User: The target is an HTH arsR-type domain-containing protein from Sphingomonas.

Target sequence: MELDRAVVAFAALAQATRLRTLQLLVGHDGREVRASDIAAALEVPSNTMSTHLAILNRAGLVKSVRNGREVLYSADPKAVHDLLGFAGETILPSDKRLKTRQ

Starting minibinder: SAAAEAKIAMAKILKELIKVLAKQAKKAEEEGGEGVNEFGISREEAIEYLDRLIDFFKDKDEEDYKETEEIKKEIEQ

Co-folded model of the target and the binder:
Amino acid sequence: MELDRAVVAFAALAQATRLRTLQLLVGHDGREVRASDIAAALEVPSNTMSTHLAILNRAGLVKSVRNGREVLYSADPKAVHDLLGFAGETILPSDKRLKTRQ
Amino acid sequence: SAAAEAKIAMAKILKELIKVLAKQAKKAEEEGGEGVNEFGISREEAIEYLDRLIDFFKDKDEEDYKETEEIKKEIEQ
């Protein structure tokens, strides 16, 4: 995952409702969830939830599918996996102790 | 610094994602699967991420350090 994409993804997740949304969708293990059910589960007004889901979708973290008048959402498995890999390589310390001053 | 604060914020986000992924991987393993969720993270890999998060938070954020340790203990049971 490129730095620019990672920055956009982390910025999208730097808001409590959006982070809880992604956690909820990841917890459904790739199953699609109705936008109305997400709003209800998180106790967020429907229009506010729609705005958050649009931001997550534009960031590439969730997928949407229209089913009649409903929009269904799921976490994008590749995007989540790539974000973890980026974070592991860039942010988190390695187990290996780096060589001395050399 | 702004860069250090950004890393801490990103590490907190990562902790919240690993929390869910680790529980899924543990549940999948206990149910007789390979212990991998749809996102390709095994219980062992989740523990590795948790160890690295613990090291990251250790001298940066007491609350996240303790929470991450508690998550790891739950996943190792």

Reply: All structures and binding outcomes here come from computation, not measurement.

User: Does p.Ile13Phe + p.Arg52Asp hurt binding?

Reply: Yes, predicted binding falls sharply, so the start remains the parent. In binder helix 1, Phe13 keeps isoleucine's contacts with target Phe10, Leu13 and Leu19 and adds Leu83. In helix 2, Asp52 trades arginine's hydrogen bonds to the target's Gly88 and Pro93 backbone for salt bridges with Lys96 and Arg101. Binder Tyr49 also loses its hydrogen bond. Either edit could be responsible.

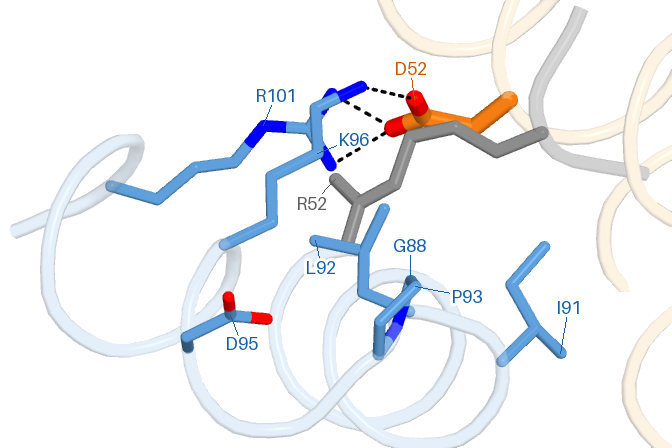
Binder p.Arg52Asp near target Gly88, Pro93, Lys96 and Arg101, with the old side chain gray, the new one orange and target residues blue. These views use one predicted model apiece and draw its polar contacts as dashes; the discussion ignores those that don't recur across predictions.

User: Is p.Phe56Val a good or bad idea?

Reply: Neither; modelled binding holds steady, and the parent stays. This helix 2 position loses target Ile91 but still touches Leu92 and Pro93, so a smaller hydrophobic side chain seems sufficient.

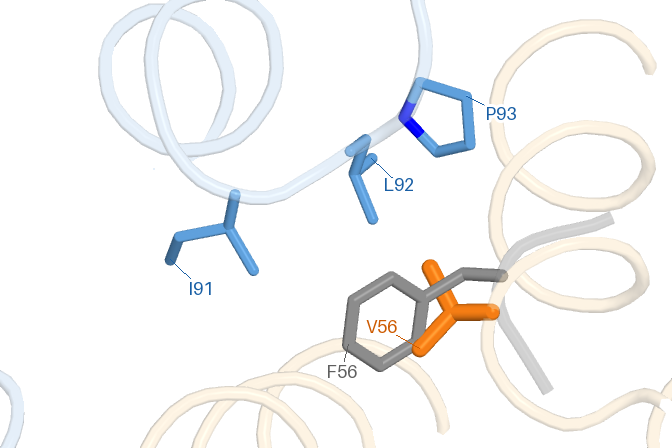
Binder p.Phe56Val beside target Ile91, Leu92 and Pro93.

User: Would p.Lys7Phe + p.Gly40Ala make a stronger or weaker binder?

Reply: Neither; it is predicted to be comparable and is not kept. In helix 1, Phe7 rests against target Ile91, which lysine only grazed, while loop residue 40 still just brushes target His81. Both positions appear peripheral.

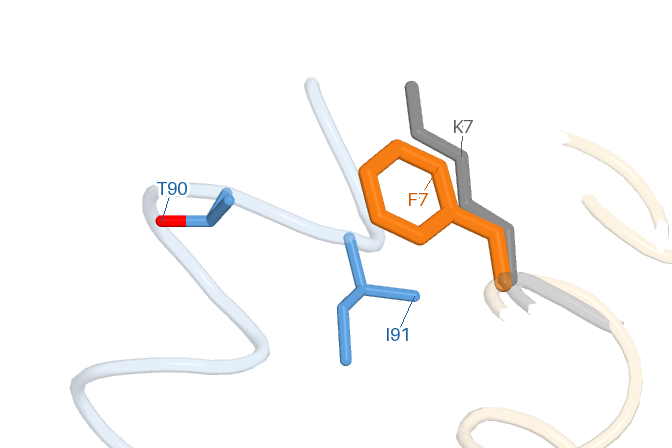
Binder p.Lys7Phe beside target Thr90 and Ile91.

User: Briefly, p.Met10Gln + p.Glu38Ser and binding?

Reply: It improves in the prediction, and this design becomes the parent. Gln10 in helix 1 touches target Phe10 and Ile91, as methionine did. Loop residue Ser38 keeps its backbone hydrogen bond to target Asp29 and adds bonds to that residue's backbone and side chain. Replacing a negative charge beside an aspartate with a hydroxyl plausibly helps, though this design cannot separate the edits.

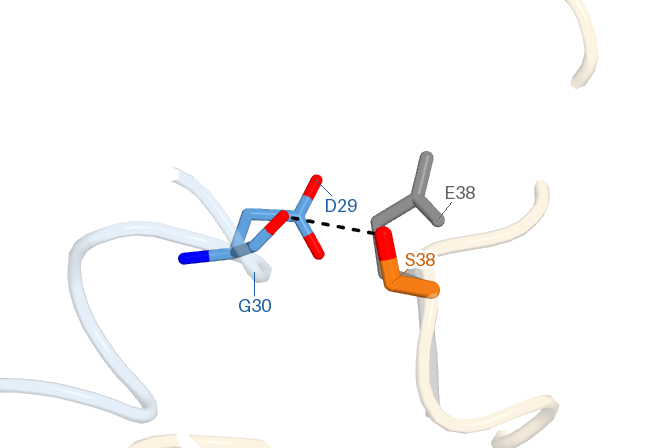
Binder p.Glu38Ser beside target Asp29 and Gly30.

User: Does p.Val20Leu + p.Leu53Trp give the target a stronger partner than the parent?

Reply: No, a far weaker one by prediction, so both edits are dropped. Leu20 in helix 1 keeps valine's contacts with target Gln23 and Val26. Trp53 in helix 2 reaches target Ala87 as well as Leu92, while binder Leu14 shifts from target Leu84 and Leu92 to Phe10 and Leu83. The bulky ring may crowd the interface, but Leu20 could contribute too.

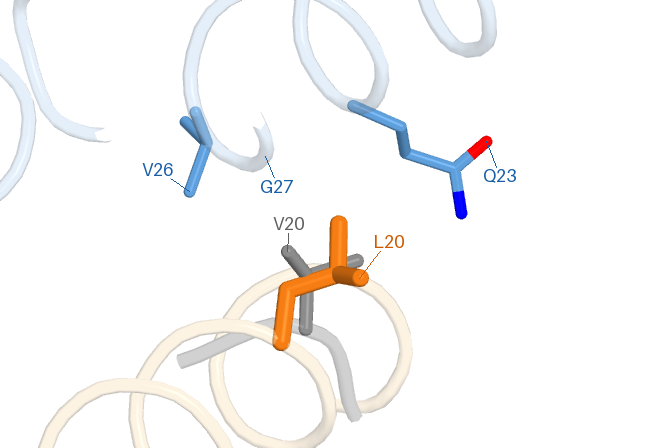
Binder p.Val20Leu beside target Gln23, Val26 and Gly27.

User: Does p.Ile13Arg + p.Leu53Arg harm binding?

Reply: Yes, computed binding is much worse, and the parent stands. Arg13 hydrogen-bonds to the target's Leu13 backbone but gives up Phe10, and Arg53 loses leucine's close fit against target Leu92. Both put charge on a hydrophobic surface, which probably costs more than one hydrogen bond repays.

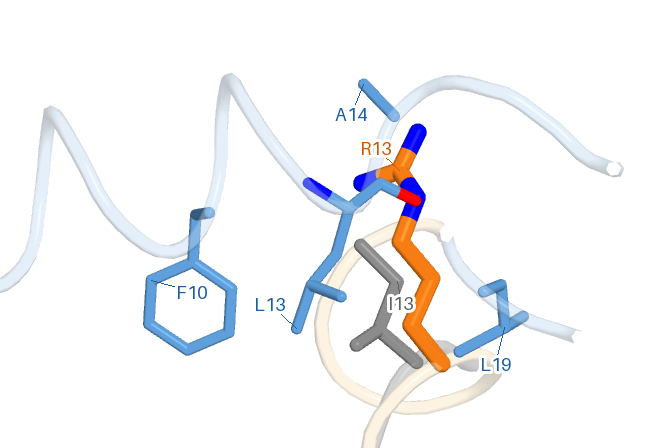
Binder p.Ile13Arg among target Phe10, Leu13, Ala14 and Leu19.

User: Good idea or bad, p.Gly40Asn?

Reply: Neither, really. Predicted affinity holds, and the edit is left out. Like glycine and alanine, asparagine hardly reaches target His81, so this loop position seems to contribute little.

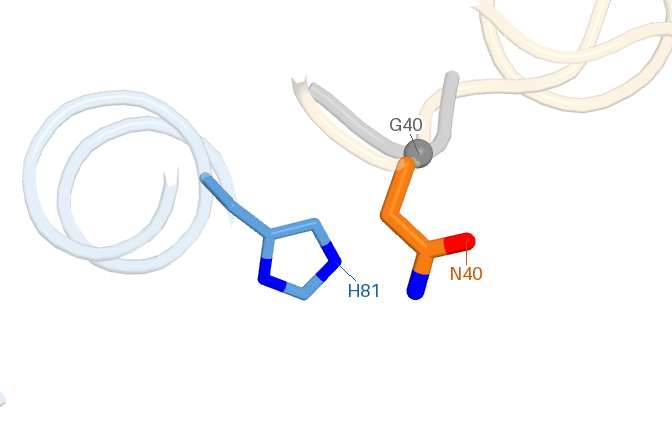
Binder p.Gly40Asn near target His81.

User: With p.Gln10Asn, is the binder stronger or weaker?

Reply: Neither; the model puts it level with the parent, which stays. The shorter amide still meets target Phe10 and Ile91, suggesting some freedom in side-chain length here.

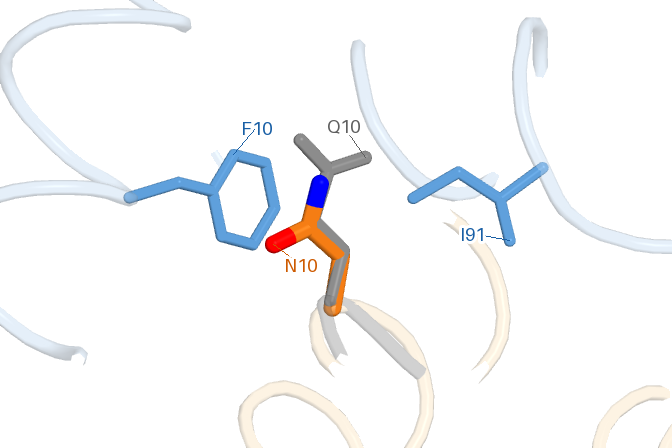
Binder p.Gln10Asn beside target Phe10 and Ile91.

User: In short, what does p.Ser38Arg + p.Glu48Arg do?

Reply: It has no clear predicted effect and is not adopted. Arg38 loses serine's extra hydrogen bonds but keeps the backbone bond to target Asp29 and touches Gly30. In helix 2, Arg48 removes a like-charge pairing with target Asp95 and contacts Leu98. Gains and losses may cancel, or both may be small.

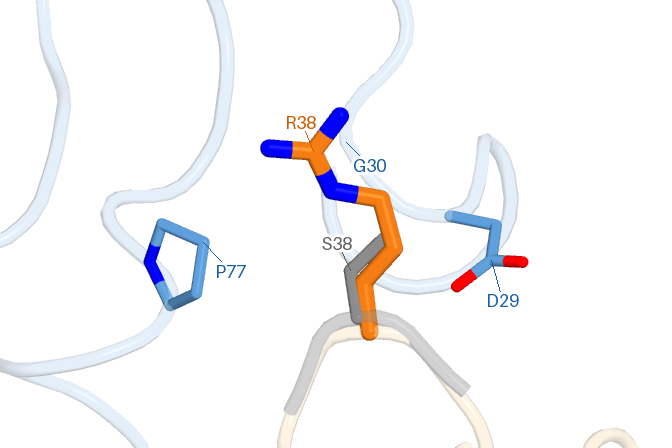
Binder p.Ser38Arg near target Asp29, Gly30 and Pro77.

User: Could you check whether p.Gln10Ile + p.Tyr49Phe makes a stronger partner?

Reply: It makes a weaker one in the model, so the parent is unchanged. Ile10 keeps the same target neighbors as glutamine. Phe49 in helix 2 gains target Leu92 but lacks the hydroxyl that bonded to the Leu84 backbone, and binder Leu14, Ile18 and Ile41 all lose contact with target Leu84. The missing hydroxyl is the likelier cause, though it is not tested alone.

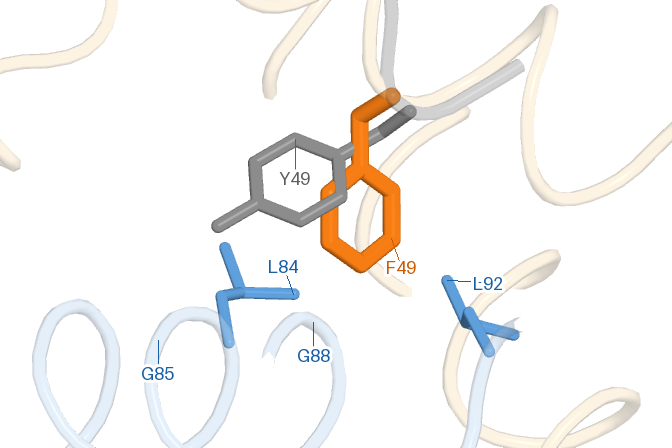
Binder p.Tyr49Phe near target Leu84, Gly88 and Leu92.

User: Does p.Arg52Lys hurt?

Reply: No, predicted binding is essentially unchanged, and arginine stays. Lysine retains contact with target Leu92 but loses the hydrogen bonds to the Gly88 and Pro93 backbone. Those bonds look dispensable, so their loss alone probably does not explain the drop in the Asp52 design.

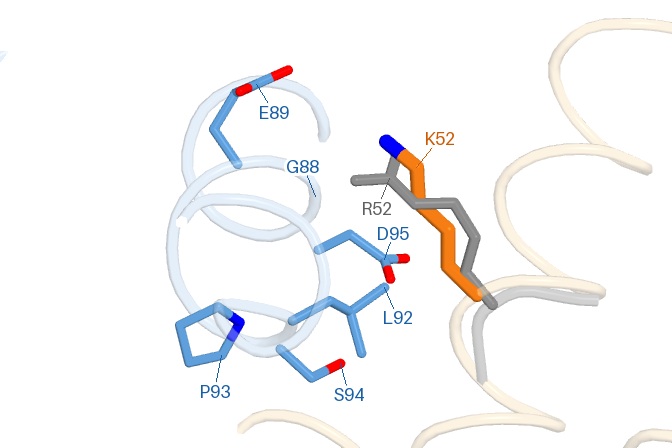
Binder p.Arg52Lys near target Gly88, Leu92 and Pro93.

User: Is p.Ser38His + p.Ile41Gln a good move or a bad one?

Reply: Neither; computed binding is steady, and the parent remains. His38 gives up serine's extra hydrogen bonds, keeps the backbone bond to target Asp29, and touches Gly30 and Pro77. In the same loop, Gln41 only skims target Leu84, where isoleucine sat closely. Neither loss appears critical in this combination.

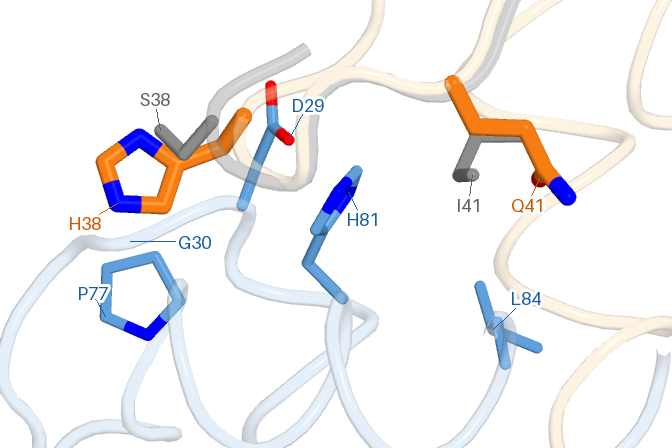
Binder p.Ser38His + p.Ile41Gln near target Asp29, Gly30, Pro77 and Leu84.

User: Would you call p.Val20Ser + p.Ile41Arg stronger or weaker?

Reply: Weaker, as predicted, so it is set aside. Ser20 still meets target Gln23 and Val26 but offers less hydrophobic surface than valine. Arg41 keeps target Leu84 and adds a hydrogen bond to the His81 backbone, while binder Ser38 loses one to target Asp29. Poorer cover of target Val26 or charge beside Leu84 could each explain the decline.

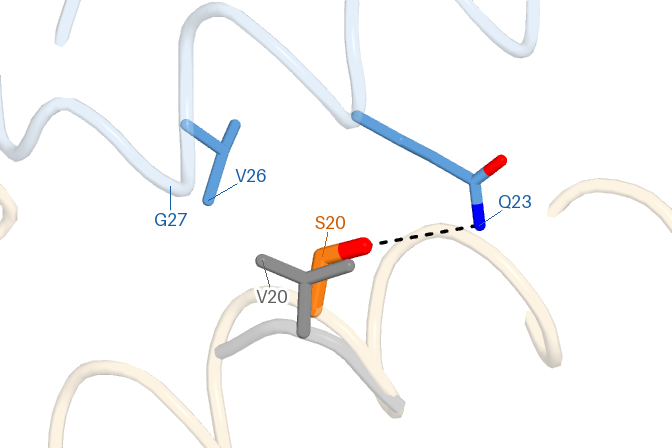
Binder p.Val20Ser beside target Gln23, Val26 and Gly27.

User: Briefly, p.Gln24Thr?

Reply: It improves predicted binding, making this design the new parent. In helix 1, threonine gives up glutamine's hydrogen bonds to the target's Val26 and Gly27 backbone and rests against Gly27 and Asp29. Binder Leu17 gains target Leu19, and binder Leu21 gains target Val80. The shorter side chain may let the helix settle better, but those contacts also appear in designs that do not improve, so they are an incomplete explanation.

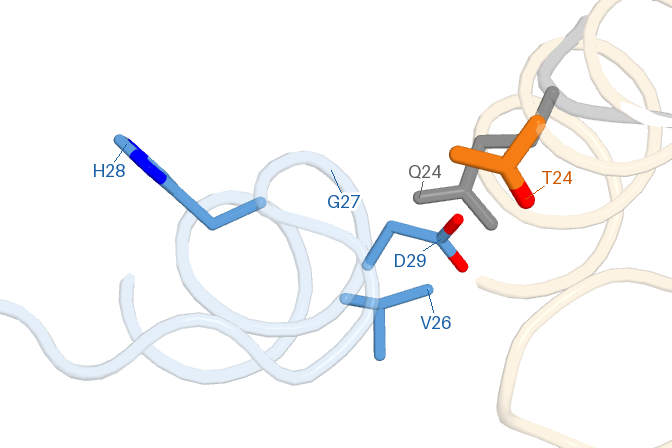
Binder p.Gln24Thr beside target Val26, Gly27 and Asp29.

User: Does p.Gln10Met give the target a stronger partner than this parent?

Reply: No, the model gives an equivalent one, and glutamine stays. The original methionine touches the same target Phe10 and Ile91. This suggests that the earlier paired gain came mainly from p.Glu38Ser.

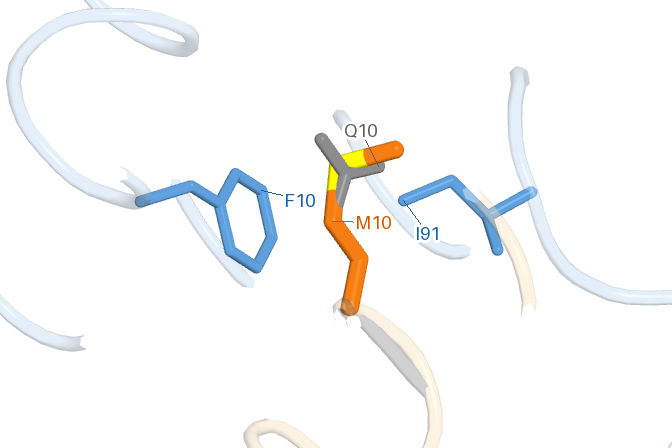
Binder p.Gln10Met beside target Phe10 and Ile91.

User: Does p.Arg52Gln + p.Asp55Thr impair binding?

Reply: No, expected binding is about the same, and the parent is retained. Gln52 preserves the hydrogen bonds to the target's Gly88 and Pro93 backbone and the contact with Leu92. Thr55, also in helix 2, lies against target Pro93, which aspartate scarcely reached. Position 52 apparently needs no positive charge in this pairing.

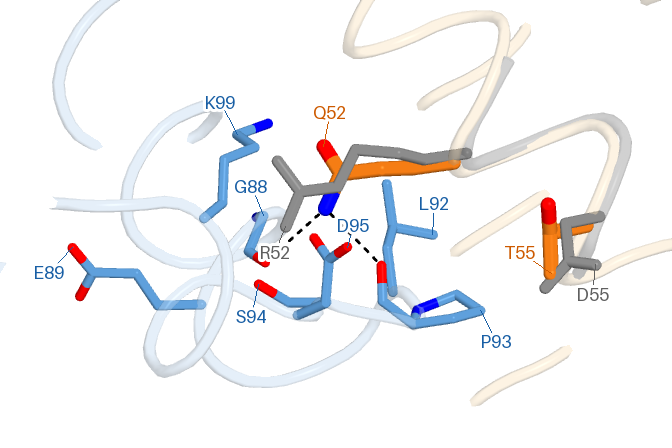
Binder p.Arg52Gln + p.Asp55Thr near target Gly88, Leu92 and Pro93.

User: And p.Lys58Arg, good or bad?

Reply: Neither; predicted binding holds, and the edit is not kept. This helix 2 position makes no lasting target contact with either side chain, and its charge is unchanged.

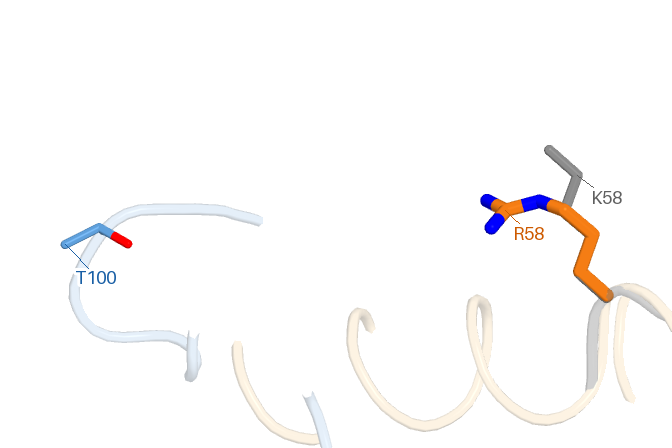
Binder p.Lys58Arg with target Thr100.

User: Which design is best overall?

Reply: The one carrying p.Met10Gln + p.Gln24Thr + p.Glu38Ser, predicted to bind far better than the start, with a confidently modelled interface.

Its sequence: SAAAEAKIAQAKILKELIKVLAKTAKKAEEEGGEGVNSFGISREEAIEYLDRLIDFFKDKDEEDYKETEEIKKEIEQ

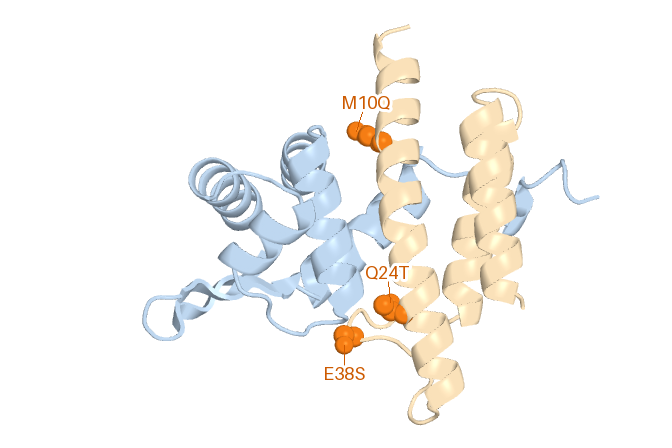
The final complex, with the target pale blue, the binder pale orange and side chains that differ from the start as orange spheres.

User: What does this target want from a binder?

Reply: The predictions favor hydrophobic cover of target Phe10, Leu19, Val26, Val80, Leu84 and Leu92. Binder Ile13, Leu14, Leu17, Ile18, Val20, Leu21, Phe39 and Leu53 supply it, although several are never varied. Tyr49 adds a hydroxyl for the target's Leu84 backbone that seems worth keeping.

Near target Asp29, they favor small polar residues: threonine at binder position 24 and serine rather than glutamate at 38, where histidine and arginine also appear tolerated. Binder positions 7, 10, 40, 56 and 58 accept some variation, and 52 accepts lysine or glutamine.

The changes to avoid are added bulk or charge at binder positions 13 and 53, aspartate at 52, phenylalanine at 49, leucine or serine at 20, and arginine at 41. All occur in paired edits, so the individual blame is uncertain. Extra hydrogen bonds or salt bridges alone do not ensure better predicted binding.